# Side-chain replacements in a minibinder against the organic hydroperoxide resistance regulator

The target was the organic hydroperoxide resistance transcriptional regulator from Bacillota, possibly a single domain of it. Its site combined a helical face, where hydrophobic side chains lay among charged ones, with an adjoining patch of strands and loops.

Target sequence: MLPIFDSICILLAKAEQKHNQFAKEILNQKIGITPVQMMVLYTLYKGDGISLSELGKRCYLDSSTLTGLIDRMESSKLVYRADSPEDRRAYHVFLTEKAIALKDSVMEVLNIVRTEMLKECTAEEIIVFEKVLRKIYQTL

The 66-residue minibinder met this site with two helices.

Starting sequence: ETRLQRKYKRYLRATARWFDLEVEAKMSGAPPEEVERLERRSERLVRILRRLFPMLREEAKRRRAQ

Computed backbone of the complex, before any changes:
Amino acid sequence: MLPIFDSICILLAKAEQKHNQFAKEILNQKIGITPVQMMVLYTLYKGDGISLSELGKRCYLDSSTLTGLIDRMESSKLVYRADSPEDRRAYHVFLTEKAIALKDSVMEVLNIVRTEMLKECTAEEIIVFEKVLRKIYQTL
Amino acid sequence: ETRLQRKYKRYLRATARWFDLEVEAKMSGAPPEEVERLERRSERLVRILRRLFPMLREEAKRRRAQ
């Protein structure tokens, strides 16, 4: 009997759960942030001062989830808001000095998690894996 | 879309690209000199973005005042 319980969709869900669990432990231990907060910080390290709408698109978060997340990150002094030039009722999100100072620690955690998660993989497997993941989220 | 808005968007894209190069270099164990060069370039681009944003806000204020 084939292990039918581990279809590619189920494997993806299980792998993400394991990744999130491991990343959560390391992020909390080394920095004191959550994986979703790290995703927001990573996105903003690429260029902060983007609109809340654009940030939501890049992080694949709905507006209610993102609003609550940004509220918490602002309370933790990781981000701040400024009024949008285009629409005074909208705002753009910037990194604080605290968050900028965390950049090297965030990169270190990303490297630890990546290395451990992929330690049993060949370089060829990693290249293909990244390509497949990009196709999935770019298609859907 | 104004010339300043286009400039801001161009720098935003460039900052993202250079940050990705910095991350790739760190993850691949590139020589420290190369990593430092990429870091300096990324930081310079972020500083440019930070200077442009208040200029965008000021431009928007002037346009609304007309």

All structures and binding effects here were computed, and would need experiments to confirm them. Each variant was made from, and compared with, the working design, meaning the best one up to that point. Replacements always refer to the binder.

## K26V

Lys26, in helix 1, formed a salt bridge with target Asp104. Relative to the starting design, K26V made the minibinder a poorer predicted binder. The variant could not be placed reliably on the target, so its contacts were unknown. Losing the long, charged side chain may have mattered, as may valine's poor fit to helices.

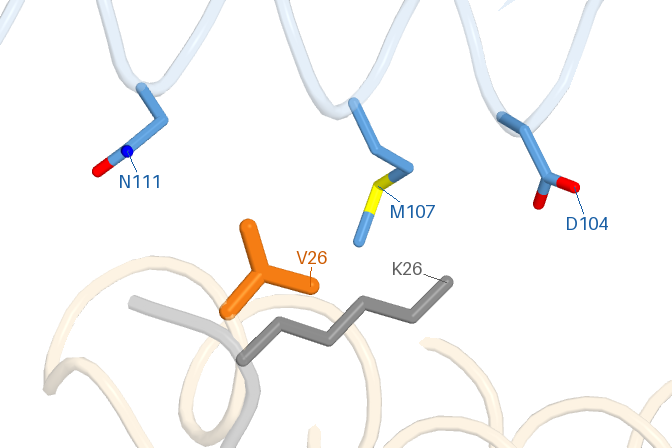
K26V, with the old side chain in gray, the new one in orange, and target Asp104, Met107 and Asn111 in blue. Here and below, any dashes link polar atoms that lie close in one sampled model; some don't hold up in repeat predictions, and the text doesn't count them.

## S42H

Ser42, in helix 2, had no stable contact with the target. Checked in silico, S42H looked like an upgrade, and it entered the working design. His42 hydrogen-bonded to the backbone of target Tyr45 and Lys46, probably spanning a gap too wide for serine. That apparently outweighed the loss of contacts from binder Leu12 to target Gly47 and between the backbones of binder Ala16 and target Lys46.

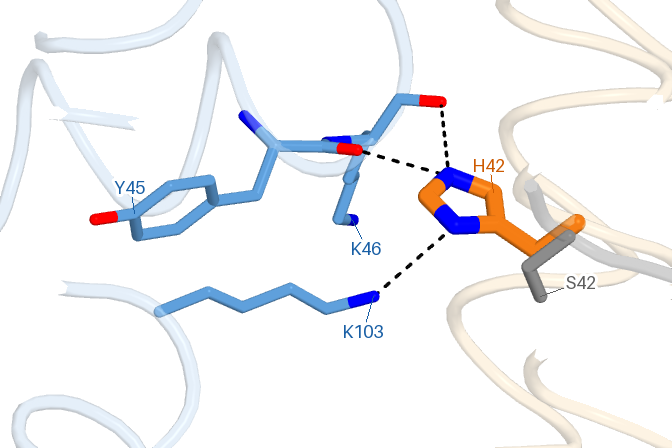
S42H beside target Tyr45, Lys46 and Lys103.

## E39K

Glu39, in helix 2, sat near the like charge of target Asp104. For the E39K variant, predicted affinity held steady, and the replacement was not kept. Lys39 formed a salt bridge with that aspartate, but the nearby positive charge of target Lys103 may have cancelled the benefit.

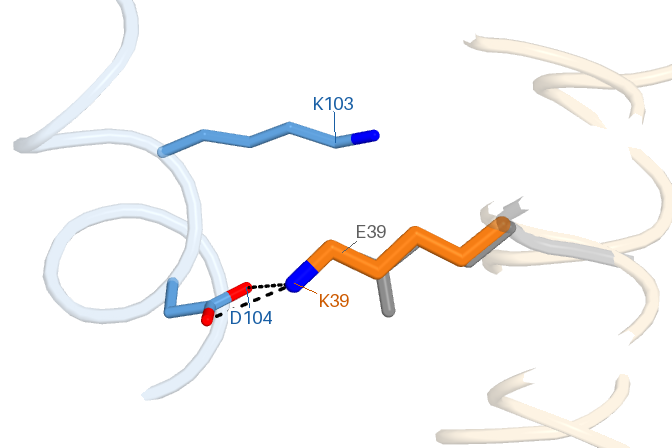
E39K beside target Lys103 and Asp104.

## K26A

In the working design, Lys26 only grazed target Met107. Relative to that design, K26A was predicted to make a poorer binder. Ala26 had no lasting contact with the target. Since alanine suits helices, the results for alanine and valine together suggested that lysine's reach or charge mattered.

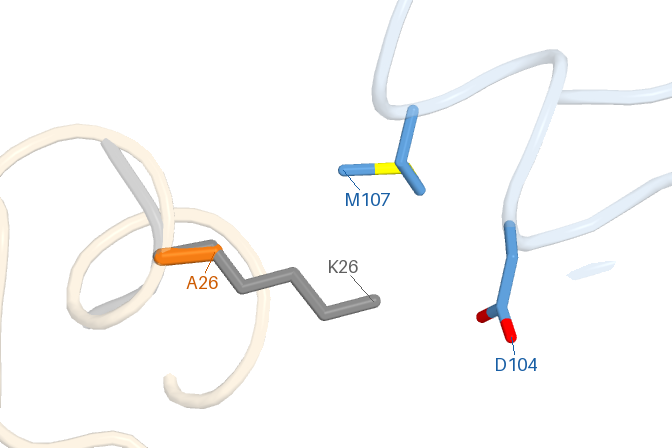
K26A near target Asp104 and Met107.

## F19I+V23S+E39Y

In helix 1, Phe19 lay against target Tyr42, Tyr45, Lys46 and Met107, and Val23 brushed target Tyr42 and Met107. Binder Glu39 remained near target Asp104. For this variant, computed affinity declined sharply, and no dependable bound structure emerged. Removing the aromatic ring and making its neighbor polar plausibly disrupted a hydrophobic cluster, though the three effects could not be separated.

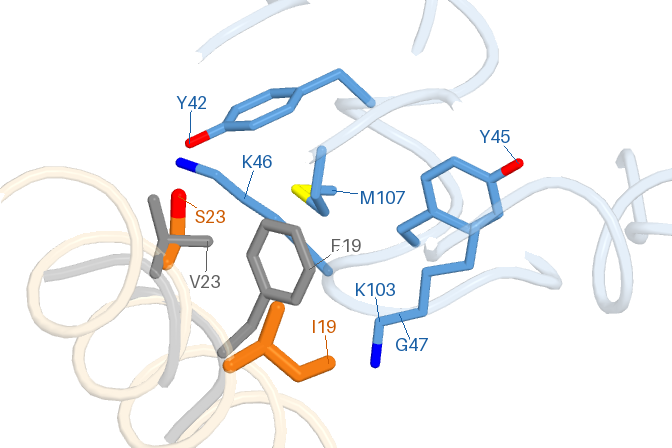
F19I+V23S laid onto the earlier design's pose, with target Tyr42, Tyr45, Lys46 and Met107.

## Q5K+E22A+R50K

In helix 1, Gln5 hydrogen-bonded to target Glu86 and Glu22 paired with target Lys103. Arg50, in helix 2, engaged target Asp48 and the backbone of target Leu95. In silico, the combination looked like a downgrade.

Lys5 and Lys50 formed salt bridges with target Glu86 and Asp48, respectively, but the backbone hydrogen bond disappeared and Ala22 lost touch with the target. Binder Glu39 also no longer sat close to target Asp104. Lysine lacks arginine's broad hydrogen-bonding head, which may have contributed to the decline.

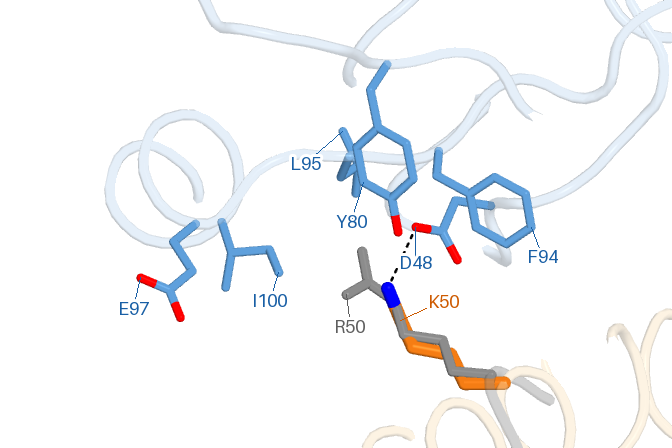
R50K among target Asp48, Tyr80, Phe94 and Leu95.

## H42E+R57I

In helix 2, His42 bonded to the backbone of target Tyr45 and Lys46, and Arg57 rested on target Pro85. For H42E+R57I, predicted affinity fell steeply, and the binding arrangement became uncertain. A charged glutamate cannot donate hydrogen bonds to backbone carbonyls as histidine can. This was a likely cause, although isoleucine may have shared the blame.

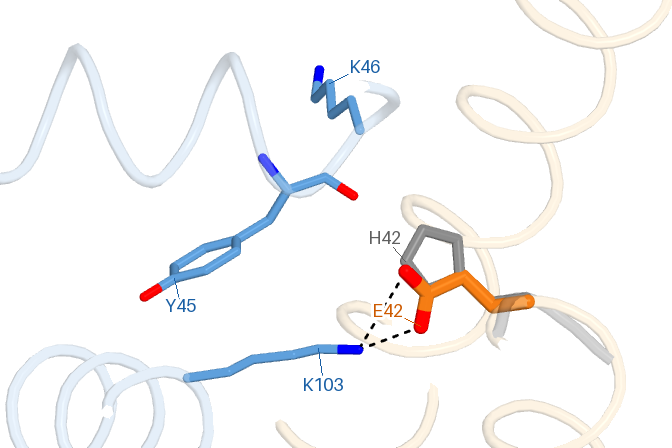
H42E beside target Tyr45, Lys46 and Lys103.

## F19Q

Binder Phe19 nestled among target Tyr42, Tyr45, Lys46 and Met107. Relative to the working design, F19Q alone made a far poorer predicted binder, with no trustworthy placement on the target. A polar amide probably could not stand in for a broad nonpolar ring against the tyrosines, the methionine and the lysine's hydrocarbon stem.

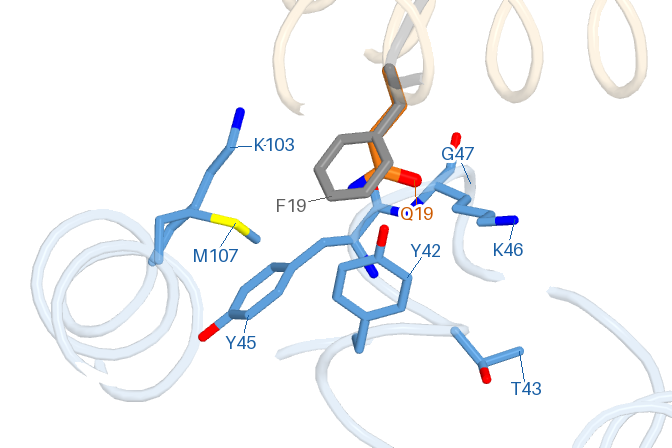
F19Q laid onto the earlier design's pose, with target Tyr42, Tyr45, Lys46 and Met107.

## F53T

Phe53, in helix 2, covered target Ala82, Pro85, His92 and Phe94. When modelled, F53T looked like a step down. Thr53 reached only the histidine and phenylalanine, so it was probably too small for the patch. New contacts from binder Val23 to target Met107 and from binder Arg57 to the backbone of target Asp83 did not compensate.

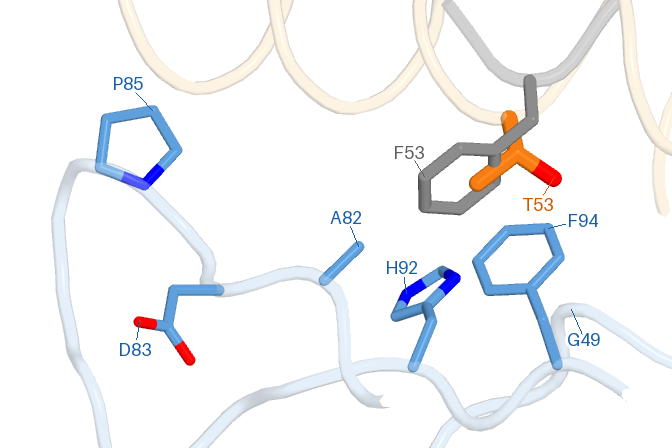
F53T against target Ala82, Pro85, His92 and Phe94.

## E22Y

Glu22, in helix 1, formed a salt bridge with target Lys103. For the E22Y variant, predicted affinity improved, and it became the working design. Tyr22 itself made only light contact with target Met107. Around it, however, binder Val23 settled against target Tyr42, binder Lys26 lay on target Met107, and binder Glu39 paired with target Lys103. The gain may have come from this closer overall fit.

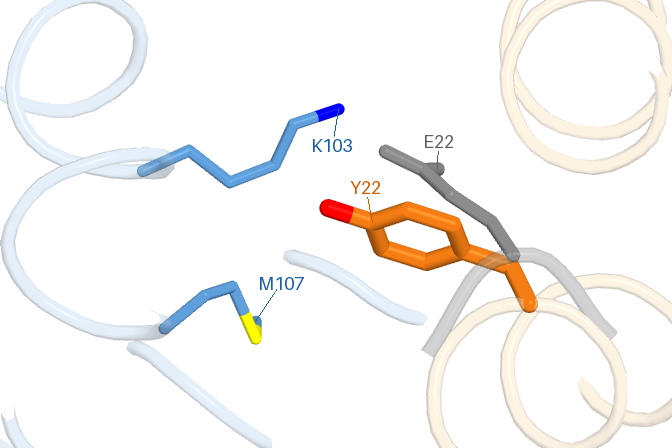
E22Y near target Lys103 and Met107.

## M27V+R57L

Met27, in helix 1, leaned on target Leu110 and Asn111, and binder Arg57 on target Pro85. Compared with the working design, M27V+R57L made a poorer binder in the calculations. Val27 touched target Arg114 instead, Leu57 contacted target Asp83 and Pro85, and binder Val23 came away from target Tyr42. Since position 57 kept its partner, losing methionine's reach seemed the likelier cause.

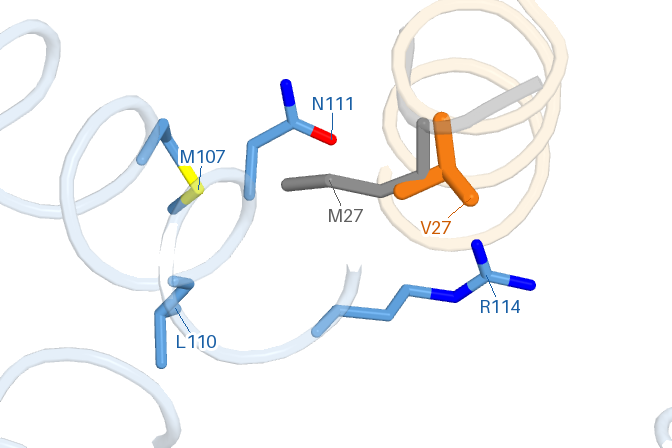
M27V near target Leu110, Asn111 and Arg114.

## R57V

Binder Arg57 lay against Pro85 in a target loop. Checked in silico, R57V looked like a wash, and arginine stayed. Val57 preserved the proline contact, suggesting that a small nonpolar surface was sufficient and that the positive charge added little.

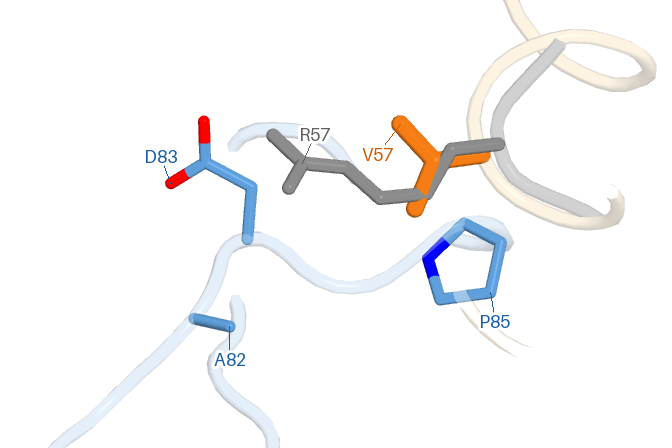
R57V beside target Ala82, Asp83 and Pro85.

## F19M+Y22Q+E43K

Binder Phe19 occupied the patch around target Tyr42, Tyr45, Lys46 and Met107, with binder Tyr22 skimming that methionine. Glu43, in helix 2, paired with target Lys103. For this variant, computed affinity dropped greatly, and no reliable complex was obtained. Removing both rings and turning a charge attraction into a possible repulsion could each have contributed.

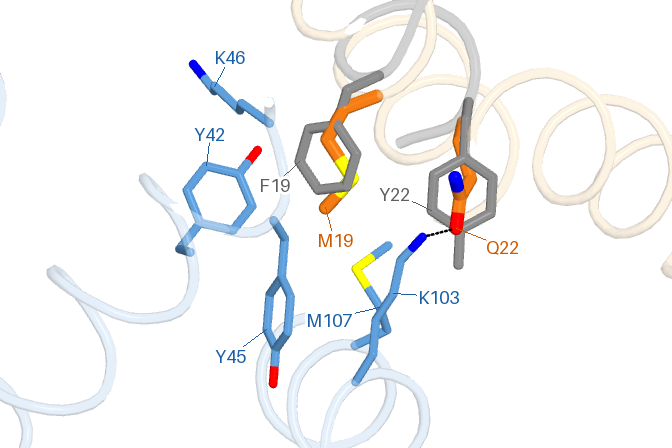
F19M+Y22Q with target Tyr42, Tyr45, Lys103 and Met107.

## E39K in the Tyr22 background

Binder Glu39 now formed a salt bridge with target Lys103 while still lying near target Asp104. Relative to this working design, E39K made a poorer predicted binder. Lys39 again paired with the aspartate, but the bridge to the lysine was lost, as was binder Val23's contact with target Tyr42. The formerly neutral replacement probably cost more because glutamate had since acquired a partner.

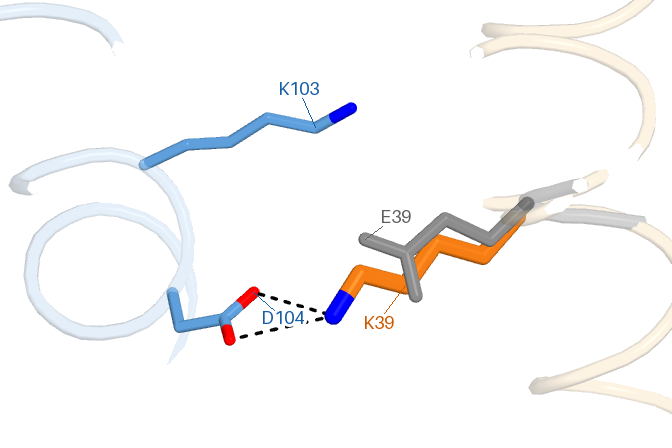
E39K with target Lys103 and Asp104.

## L12R+T15V+E39K

In helix 1, Leu12 rested on target Ile50 and Thr15 lightly touched target Lys46 and Gly47. Binder Glu39 paired with target Lys103, close to target Asp104. Computationally, the combination looked like an upgrade, and all three replacements were carried forward.

Arg12 hydrogen-bonded to the backbone of target Gly47 and Asp48, Val15 kept the same faint contacts, and Lys39 paired with target Asp104. Binder Tyr8 lost its bond to target Gly49, and binder Val23 its packing against target Tyr42. Because E39K alone had hurt, arginine's hold on the loop was the most plausible source of the gain, though it was not tested separately.

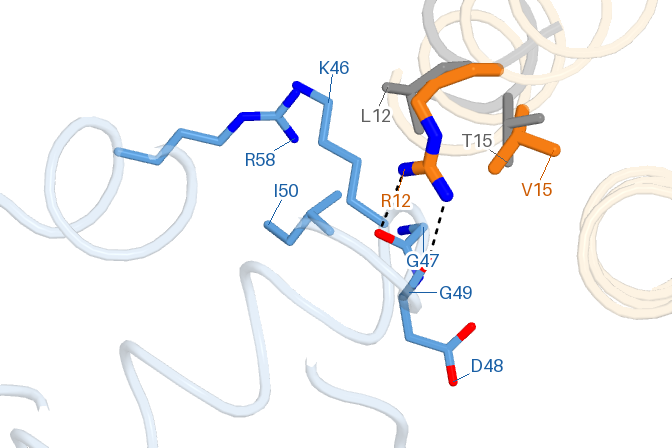
L12R+T15V along target Lys46, Gly47, Asp48 and Ile50.

## F53L+L56M

In helix 2, Phe53 contacted target Pro85, His92 and Phe94, and Leu56 shared the proline. For F53L+L56M, modelled affinity declined. Leu53 retained only target Phe94, and Met56 made no consistent contact. As with threonine at position 53, a smaller side chain apparently covered this surface less well than the ring.

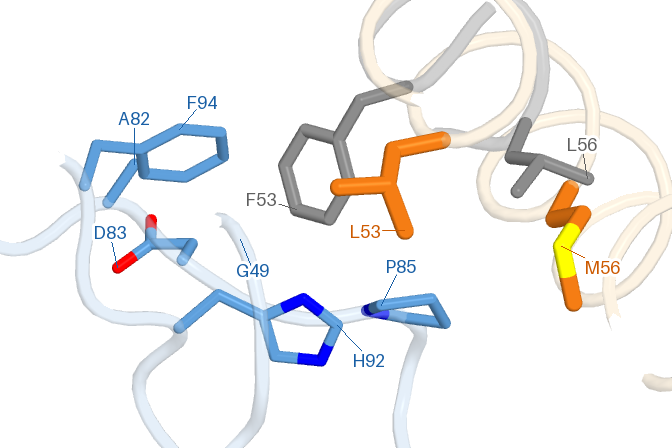
F53L+L56M facing target Pro85, His92 and Phe94.

## Y8H+R57Q

Tyr8, in helix 1, by now scarcely reached target Gly49, while binder Arg57 still lay on target Pro85. Relative to the working design, Y8H+R57Q made a better predicted binder, and both replacements were kept.

His8 had no persistent target contact. Gln57 stayed on the proline and added a hydrogen bond to the backbone of target Asp83. Binder Arg12 also gained a bond to the backbone of target Gly49 and packing against target Ile50, perhaps because the smaller histidine left it room. Either replacement could have been responsible.

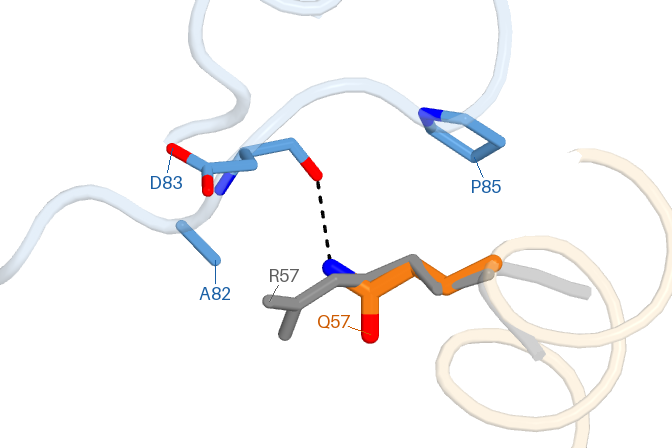
R57Q beside target Ala82, Asp83 and Pro85.

## L56M

Binder Leu56 sat against target Pro85. Evaluated in silico, L56M looked like an even trade, and leucine was retained. Met56 made the same contact, suggesting that either hydrophobic side chain served and that the earlier F53L+L56M decline owed more to F53L.

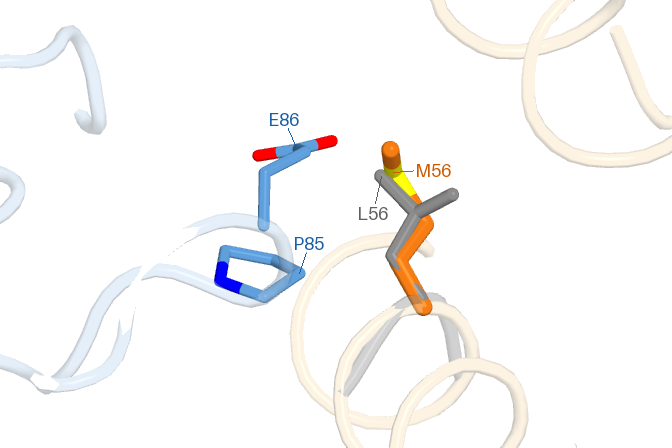
L56M near target Pro85 and Glu86.

## The design with Y8H+L12R+T15V+E22Y+E39K+S42H+R57Q

The best design overall carried these seven replacements. It was predicted to bind far better than the starting design, and its interface was modelled with confidence.

Final sequence: ETRLQRKHKRYRRAVARWFDLYVEAKMSGAPPEEVERLKRRHERLVRILRRLFPMLQEEAKRRRAQ

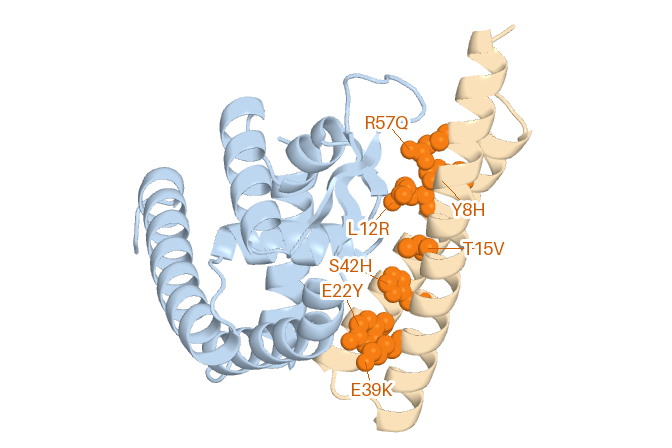
The whole final complex, with the target in pale blue, the binder in pale orange and side chains that differ from the start as orange spheres.

## What the target wanted from a binder

The predictions favored two aromatic anchors: binder Phe19 among target Tyr42, Tyr45, Lys46 and Met107, and binder Phe53 across target Ala82, Pro85, His92 and Phe94. Beside the first, they favored large or long side chains, with binder Tyr22 and Lys26 on target Met107 and, less certainly, binder Met27 on target Leu110, Asn111 and Arg114.

They also favored hydrogen-bond donors able to reach the target's backbone. Binder His42 was the clearest case, while Arg12 and Gln57 arrived in combinations. The best design paired binder Asp20, Lys39, Glu43 and Arg50 with the opposite charges of target Lys46, Asp104, Lys103 and Asp48, respectively, although Lys39 never helped alone. Binder positions 56 and 57 tolerated replacements that preserved contact with target Pro85.

The predictions argued against smaller or polar side chains at either anchor, against shortening binder Lys26 and, on evidence from a paired replacement, against an acid at binder position 42. A new salt bridge was no guarantee of gain, particularly when it displaced an existing one.